The target is a rice (Oryza) NmrA-like domain-containing protein.

Target sequence: MSAVGMKTACVTGGNGYIASALIKMLLQKGYAVNTTVRNPDDMRKNSHLKGLEALGTLKVFRADLDEDGSFDEAVNGCDYAFLVAAPVNLQSENPEVNS

Starting minibinder: PPPPELPITDEDLESDEGIQIYEVEGTDIAAVPLKNSREGQRRFRELVRRYRERLRERGSSAADLVEAVEEVKRESQ

Folding the sequences together gives this model.
């Protein structure tokens, strides 16, 4: 076996549309992926990530842009990190969506 | 519909020529080579901190990530 160092990449905000597409591409290329979400227990927002786990090694971490150092665990051991910009109208927690 | 095409190549993923920025459907992505190293992780943490501060100073802007990347690159030189 020459599983020369499997590369690992971190992708921030993995339940987002662009970020999930990036995760899919990386998994299909043979990368292990660490990704972050603000609330790992929110199965409604994170359900797409469950489907991506079937494509390869995907680990999900909690992280928040407003919390200094919260990404440190997710990037540990990674060869690359992808910081995906936040949507223009969402910079922190969810908007007041429930009406 | 199929997921968006990502303009990231195998050559880009094998390069460690510094932080690269991609734009996909109006979203900027900063690719930071970490090399599983403390220095790479420090650069990423600094990028996150500067991006967060830019978001706080003037609200959301399409240029915020690009400008944060440029600041990190200058301090690494």
């Amino acid at each position: 076996m020459s599983a020369v160092g499997m590369k690992t990449a971190c992708v921030t905000g993995g339940n987002g549309y662009i970020a999930s597409a990036l995760i899919k591409m990386l998994l299909q290329k043979g990368y292990a992926v660490n990704t972050t979400v603000r609330n790992p227990d929110d199965m409604r927002k994170n359900s797409h990530l469950k489907g991506l786990e079937a494509l390869g090694t995907l680990k999900v971490f909690r992280a928040d842009l407003d919390e200094d150092g919260s990404f440190d665990e997710a990037v540990n051991g990674c060869d690359y990190a992808f910081l995906v910009a936040a949507p223009v109208n969402l910079q922190s927690e969810n908007p007041e969506v429930n009406s | 519909p199929p997921p968006p095409e990502l303009p990231i190549t195998d050559e880009d993923l094998e390069s460690d020529e510094g932080i690269q920025i991609y734009e996909v459907e109006g979203t900027d992505i900063a690719a930071v080579p970490l090399k599983n190293s403390r220095e790479g992780q420090r650069r990423f943490r600094e990028l996150v901190r500067r991006y967060r501060e830019r978001l706080r100073e003037r609200g959301s802007s399409a240029a915020d990530l690009v400008e944060a990347v440029e600041e990190v690159k200058r301090e690494s030189q």

Every structure and outcome here is a computational prediction, with no experiment behind it.

Q: With the starting design as the baseline, what does P3I/L34I/V48L do?

A: Predicted affinity hardly moves, so the baseline stays. In the binder's loops, Ile3 reaches target Ala21, and Ile34 keeps leucine's contacts with target Val75 and Cys78 through Ala81. Binder Leu48, in the second helix, adds target Leu65 and Leu83, to no evident benefit.

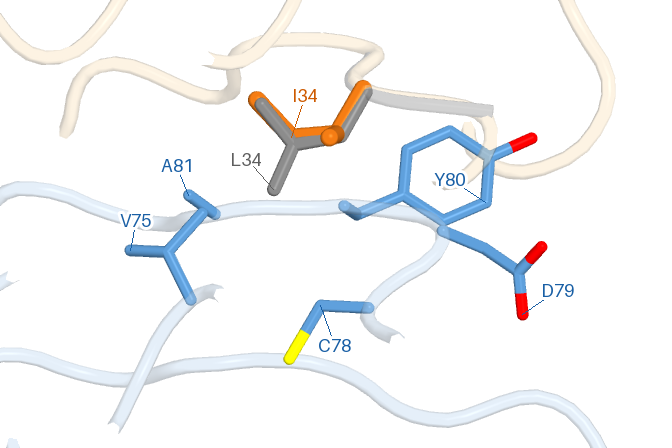
L34I beside target Val75 and Cys78 through Ala81, with the old side chain gray, the new one orange and target residues blue. Only one of the repeated predictions is pictured each time, with dashes for its possible hydrogen bonds; the discussion ignores those that don't recur across predictions.

Q: How does the mutant E14Q/D28Q/I29V fare?

A: It is predicted to be tolerated, without displacing the baseline. Binder position 14 remains peripheral. In the binder's second strand, Gln28 retains the backbone hydrogen bond to target Ala85, which needs no particular side chain. The shorter Val29 gives up target Ile18 and Leu22 but holds Phe82 and Val84.

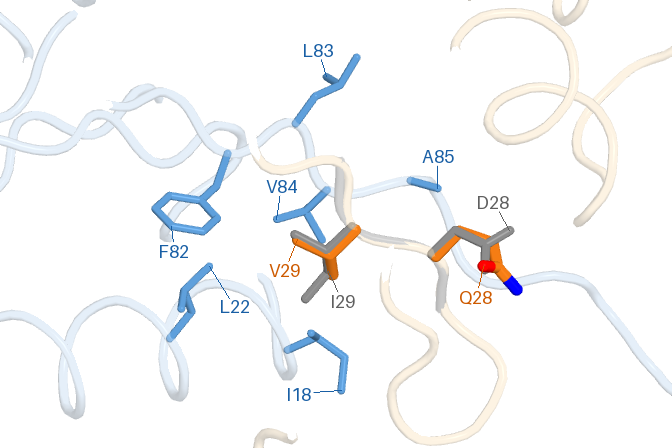
I29V and D28Q with target Ile18, Leu22 and Phe82 through Ala85.

Q: What about P33R/R45K/L55R?

A: The mutant ties with the baseline in silico and is set aside. The pose shifts: binder Arg33 adds target Phe82 to proline's contact with Tyr80, and binder Arg55 reaches target Leu65. Binder Lys45 loses arginine's salt bridge to target Asp72, so gains and losses may cancel.

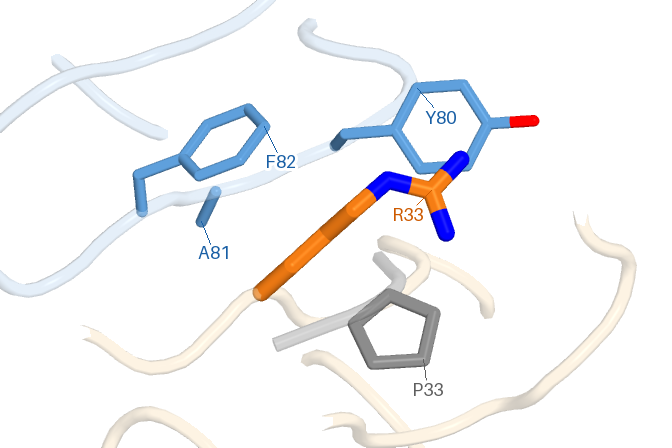
P33R near target Tyr80 and Phe82, with the old binder overlaid on the new pose.

Q: What follows from I8V/V24L/N36S?

A: Predicted affinity is essentially level, and the baseline stands. Binder Val8 lets go of target Met25, while binder Leu24 picks it up. Binder Ser36 lacks asparagine's hydrogen bonds to the backbone of target Gly77 and Cys78, suggesting that this loop attachment is dispensable here.

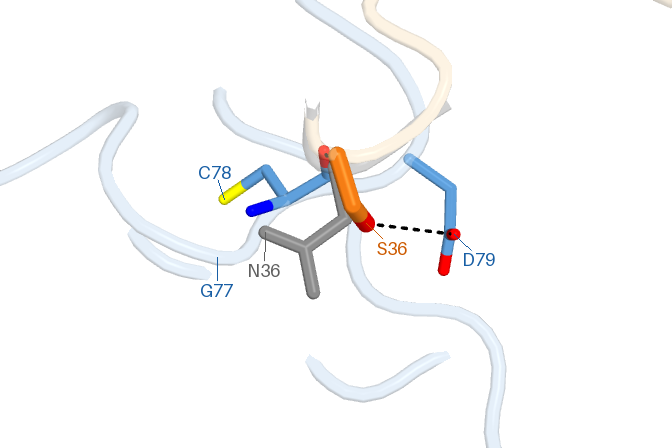
N36S beside target Gly77, Cys78 and Asp79.

Q: How does L6I/L55R/E70R compare?

A: The modelled interface improves, and this mutant becomes the baseline. Binder Ile6 covers the same target helix residues as leucine: Ala21, Leu22 and Met25. Binder Arg55 hydrogen-bonds to the backbone of target Ala86, which leucine's side chain cannot do; binder Arg70 has no stable contact. The new bond may help, but L55R also appeared in a neutral mutant, so it cannot take sole credit.

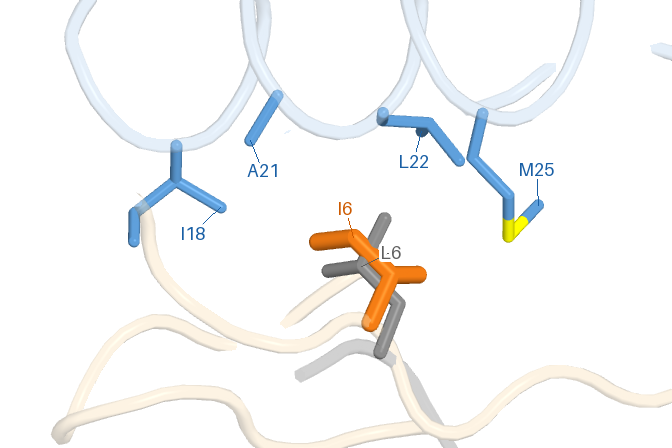
L6I against target Ile18, Ala21, Leu22 and Met25.

Q: What happens with P4A/F44E/R52E?

A: Predicted affinity falls sharply, and the mutant is dropped. Binder Ala4 holds target Tyr17 but releases Ile18 and Ala21. In the binder's second helix, Glu44 abandons phenylalanine's packing against target Phe71, Val75 and Ala81, and Glu52 loses arginine's salt bridge to target Asp68. Carboxylates probably suit neither the hydrophobic patch nor the acidic loop.

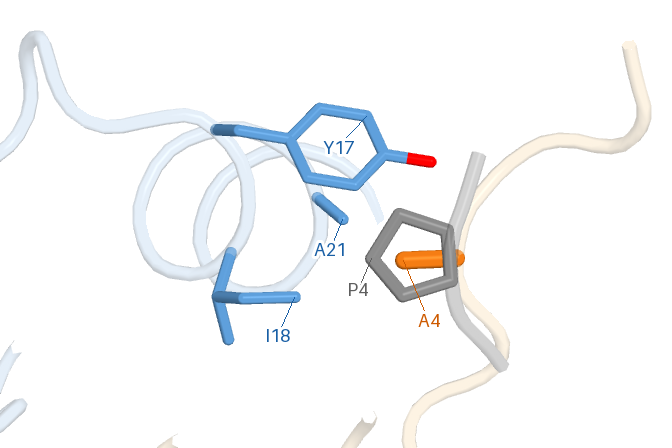
P4A near target Tyr17, Ile18 and Ala21.

Q: Does E25K/K35R/L65M change anything?

A: The substitutions are predicted to be neutral and are not kept. Binder position 25 still only grazes the target, and binder Arg35 adds a hydrogen bond to target Tyr80. Met65, in the binder's third helix, preserves leucine's packing on target Leu83 and Ala85, as suits a flexible hydrophobic replacement.

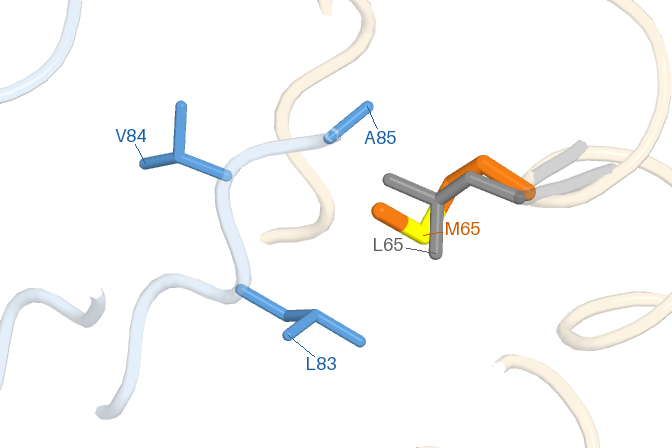
L65M beside target Leu83, Val84 and Ala85.

Q: Where does P4A/L34H/Y51R land?

A: It underperforms in silico, leaving the baseline in place. Binder Ala4 again covers less target helix. Binder His34 gains a hydrogen bond to the backbone of target Cys78 but loses packing on Ala81. Arg51, in the binder's second helix, forfeits tyrosine's contact with target Leu65 and its hydrogen bond to Ala86. Reduced hydrophobic packing is a plausible cause.

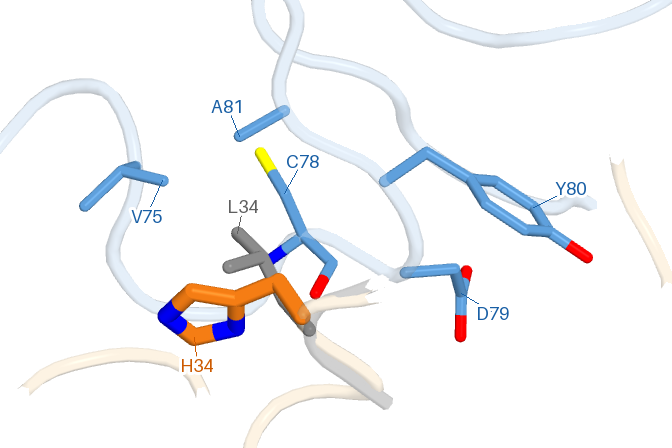
L34H with target Val75 and Cys78 through Ala81.

Q: And I29L/L34Q/R45Q?

A: The modelled interface is about as good as before, and the baseline remains. Binder Leu29 loses target Phe82, while binder Gln34 loses target Val75 but retains its backbone bond to Asp79. Binder Gln45 swaps the salt bridge to target Asp72 for a hydrogen bond, so that charge appears optional.

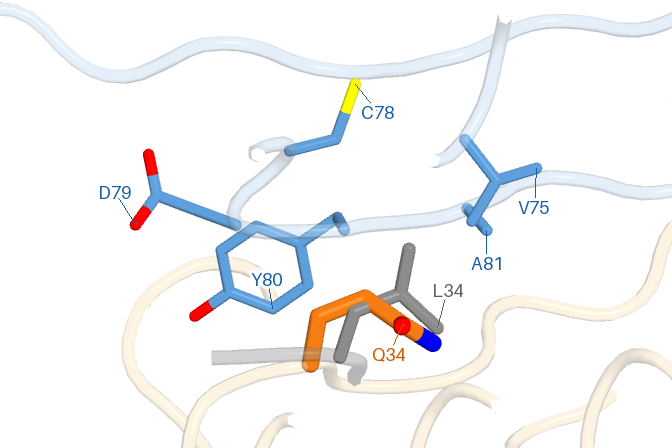
L34Q with target Val75 and Cys78 through Ala81.

Q: What is the effect of I8W/E25Y/Y51W?

A: This mutant is expected to be a weaker binder and is discarded. Binder Trp8 adds target Leu22 and Met25, and binder Tyr25 settles against target Ile18. Binder Trp51 preserves tyrosine's packing but not its hydrogen bond to target Ala86, and binder Ile29 loses target Leu22. The extra bulk may disturb the existing fit.

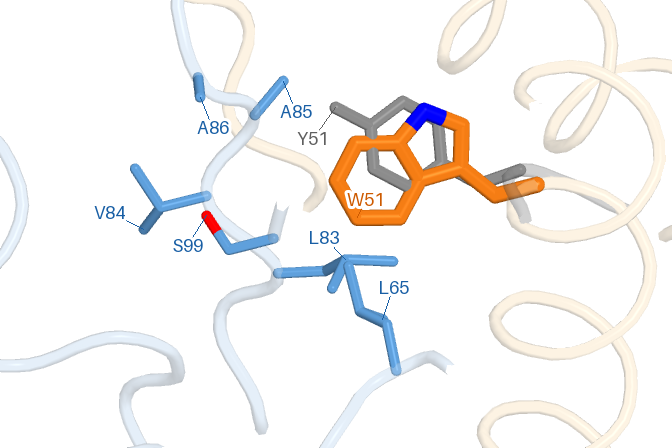
Y51W near target Leu65 and Leu83 through Ala86.

Q: How does E25S/T27S/S61P do?

A: Predicted affinity falls, so the baseline holds. Binder positions 25 and 61 stay marginal. Ser27, in the binder's second strand, trades threonine's packing on target Ile18 and Ala85 for a hydrogen bond to the Ala85 backbone. The missing methyl group may matter, as may the lost bond from binder Tyr51 to target Ala86.

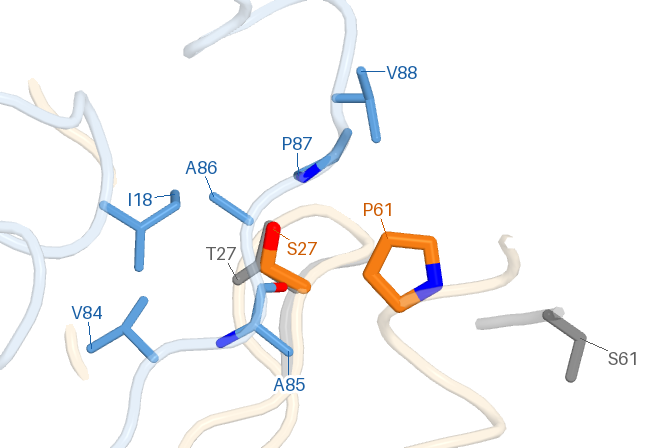
T27S and S61P near target Ile18 and Val84 through Val88.

Q: What comes of V24M/L47H/Y51N?

A: The modelled interface deteriorates badly, and nothing is carried forward. Binder Met24 and His47 retain their respective contacts with target Ile18 and Leu83. Binder Asn51, however, only brushes target Leu65 and loses Leu83, Ala85 and Ala86. Two polar replacements probably serve this hydrophobic surface poorly.

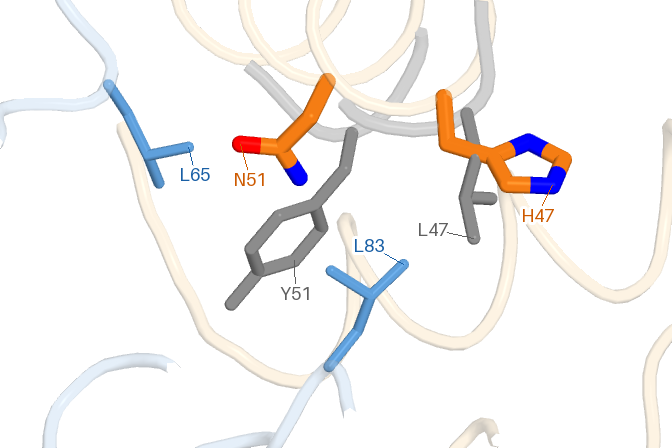
Y51N and L47H near target Leu65 and Leu83, with the old binder overlaid on the new pose.

Q: What does the model make of A30V/V32A/Y51G?

A: The combination is predicted to be severely damaging and is rejected. Binder Val30 and Ala32 keep their strand pairing with target Leu83 and Ala81. Binder Gly51 loses all of tyrosine's contacts, and binder Phe44 and Val48 leave target Phe71. Glycine likely leaves a cavity and may loosen the helix.

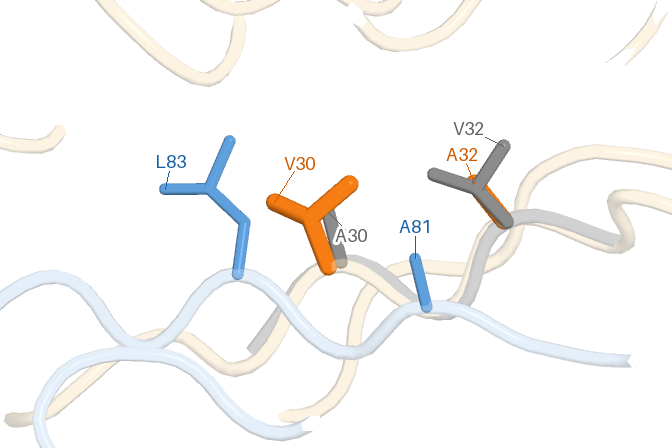
V32A and A30V opposite target Ala81 and Leu83.

Q: How does E14Y/V24A/A30M perform?

A: It trails the baseline in silico and is not adopted. Binder Tyr14 gains packing on target Lys7, Ala24 keeps target Ile18, and Met30 adds packing on target Leu83. Yet binder Ile29 loses target Leu22 and Val84, perhaps because its larger neighbour nudges the strand.

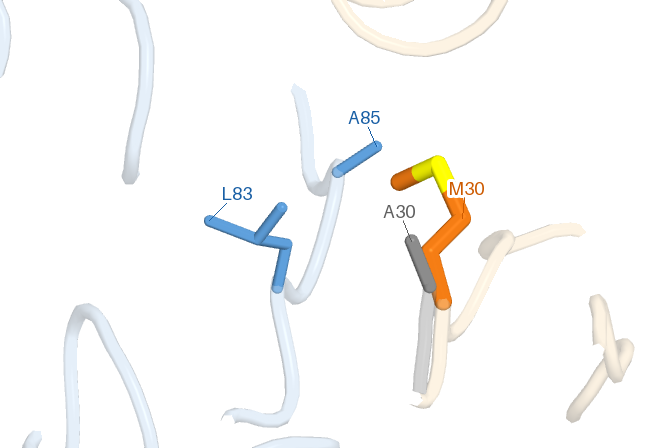
A30M beside target Leu83 and Ala85.

Q: What about P3E/R56M/L65Y?

A: A weaker binder is expected, so the baseline is retained. Binder Glu3 gains a salt bridge to target Lys24, but binder Met56, being uncharged, loses arginine's bridge to target Asp66. Binder Tyr65 keeps target Ala85 and loses Leu83; its rigid ring may fit less readily than leucine or methionine.

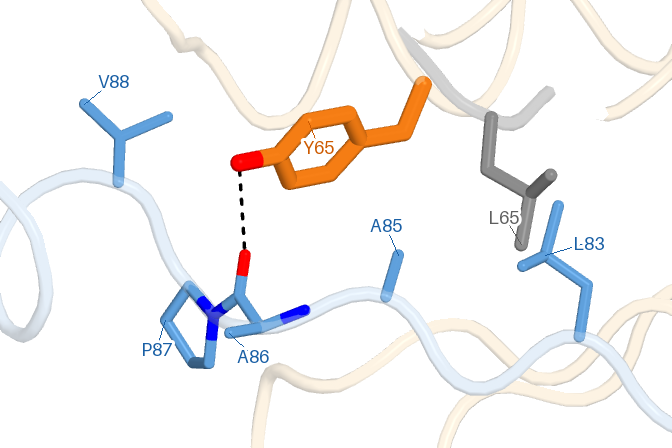
L65Y near target Leu83 and Ala85 through Val88.

Q: What does Y22F/A31L/L34V do?

A: Predicted affinity rises, making this mutant the baseline. Binder position 22 has no lasting target contact either way. Leu31, in the binder's second strand, spans target Tyr80 and Phe82, where alanine reached only Phe82. The smaller binder Val34 keeps target Val75, Ala81 and the backbone bond to Asp79. Fuller coverage of the aromatic pair may explain the gain, though no mutant isolates it.

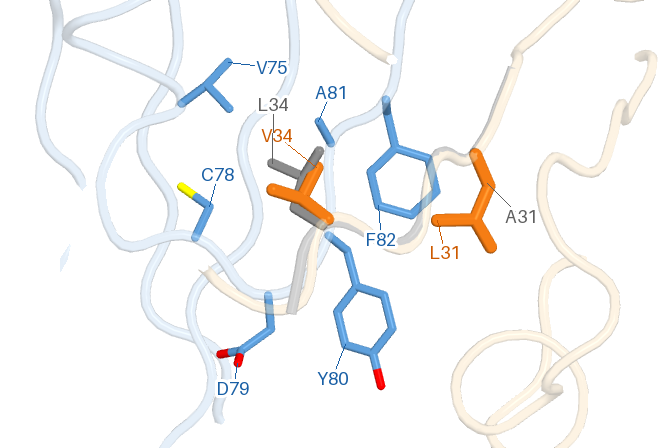
L34V and A31L with target Val75 and Cys78 through Phe82.

Q: How does T27G/Y51K/R55N compare?

A: It underperforms by a wide margin in silico and is discarded. Binder Gly27 barely reaches target Ile18, and of tyrosine's partners, binder Lys51 keeps only target Leu83. Neither Lys51 nor the short binder Asn55 hydrogen-bonds to target Ala86, probably leaving that loop poorly anchored.

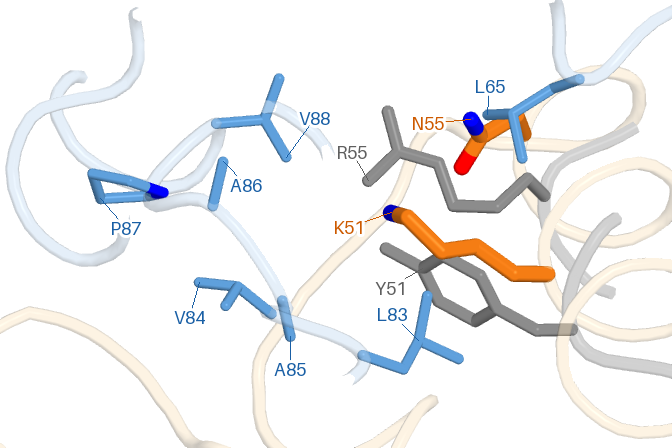
Y51K and R55N near target Leu65 and Leu83 through Val88.

Q: What happens with T27I/P33L/R45K?

A: Predicted affinity drops steeply, and the baseline stays. Binder Ile27 only skims target Ile18, Leu33 gains packing on target Tyr80 and Phe82, and Lys45 keeps the bridge to target Asp72. The pose shifts, with binder Ala30 replacing Asp28 as the backbone partner of target Ala85. This altered strand register may be the cost.

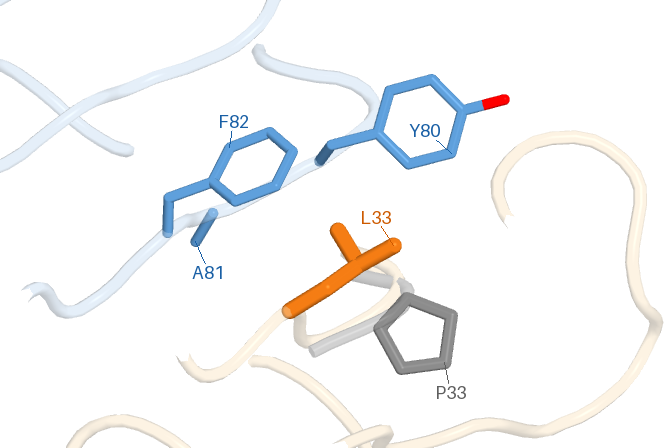
P33L near target Tyr80 and Phe82, with the old binder overlaid on the new pose.

Q: What is the result of I8Y/K35I/L47Y?

A: The modelled interface deteriorates greatly, and the mutant is dropped. Binder Tyr8 adds target Leu22, Leu26 and Lys29 but, as with Trp8, binder Ile29 loses target Leu22, suggesting crowding. Binder Ile35 loses the backbone bond to target Asp79, and binder Tyr47 largely gives up leucine's packing on target Leu83.

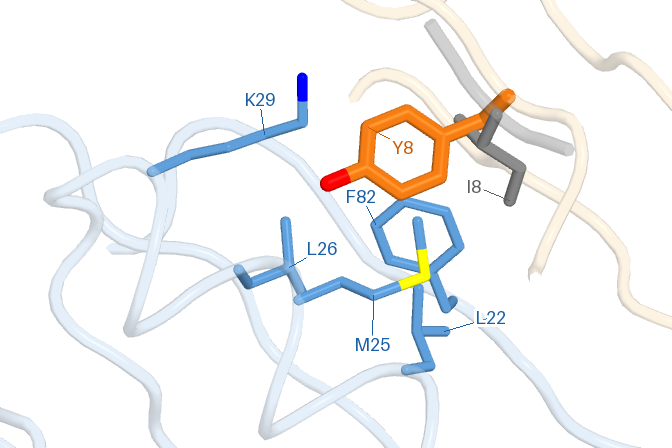
I8Y among target Leu22, Met25, Leu26, Lys29 and Phe82.

The best design overall carries L6I/Y22F/A31L/L34V/L55R/E70R. It far outperforms the start in silico, with a confidently predicted interface.

Final sequence: PPPPEIPITDEDLESDEGIQIFEVEGTDIALVPVKNSREGQRRFRELVRRYRERRRERGSSAADLVEAVREVKRESQ

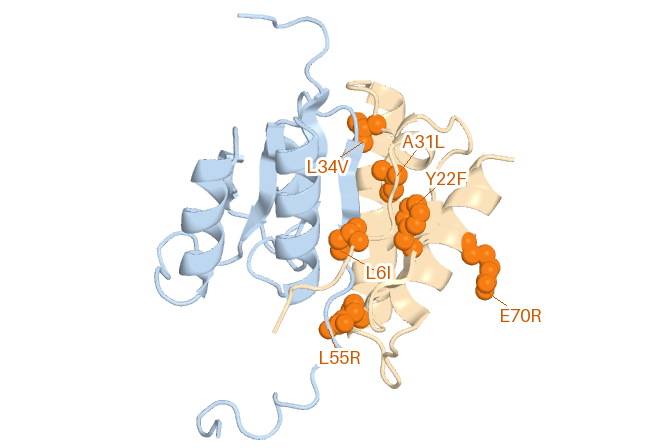
The final complex, with the target pale blue, the binder pale orange and side chains that differ from the start as orange spheres.

The predictions favor a binder whose residues 28 to 35 pair, backbone to backbone, with target Asp79 through Ala85. Moderately sized aliphatic side chains at binder positions 6, 8, 29 and 31 suit target Ala21, Leu22, Met25, Tyr80 and Phe82, while Pro4 and Thr27 cover target Ile18. Position 34 accepts several side chains, with valine in the best design.

Across the strand, the predictions favor binder Phe44, Leu47, Tyr51 and leucine or methionine at 65 against the hydrophobic surface around target Leu83. Tyr51 combines packing with a hydrogen bond to target Ala86, and every mutant replacing it fares worse. Binder Arg55 also bonds to that backbone, while Arg52 and Arg56 complement target Asp68 and Asp66.

Because the substitutions come in groups, the cautions are inferences: avoid bulky aromatics at binder positions 8, 47 and 65, enlargement of Ala30, acids at 44 and 52, and changes that disturb the strand register.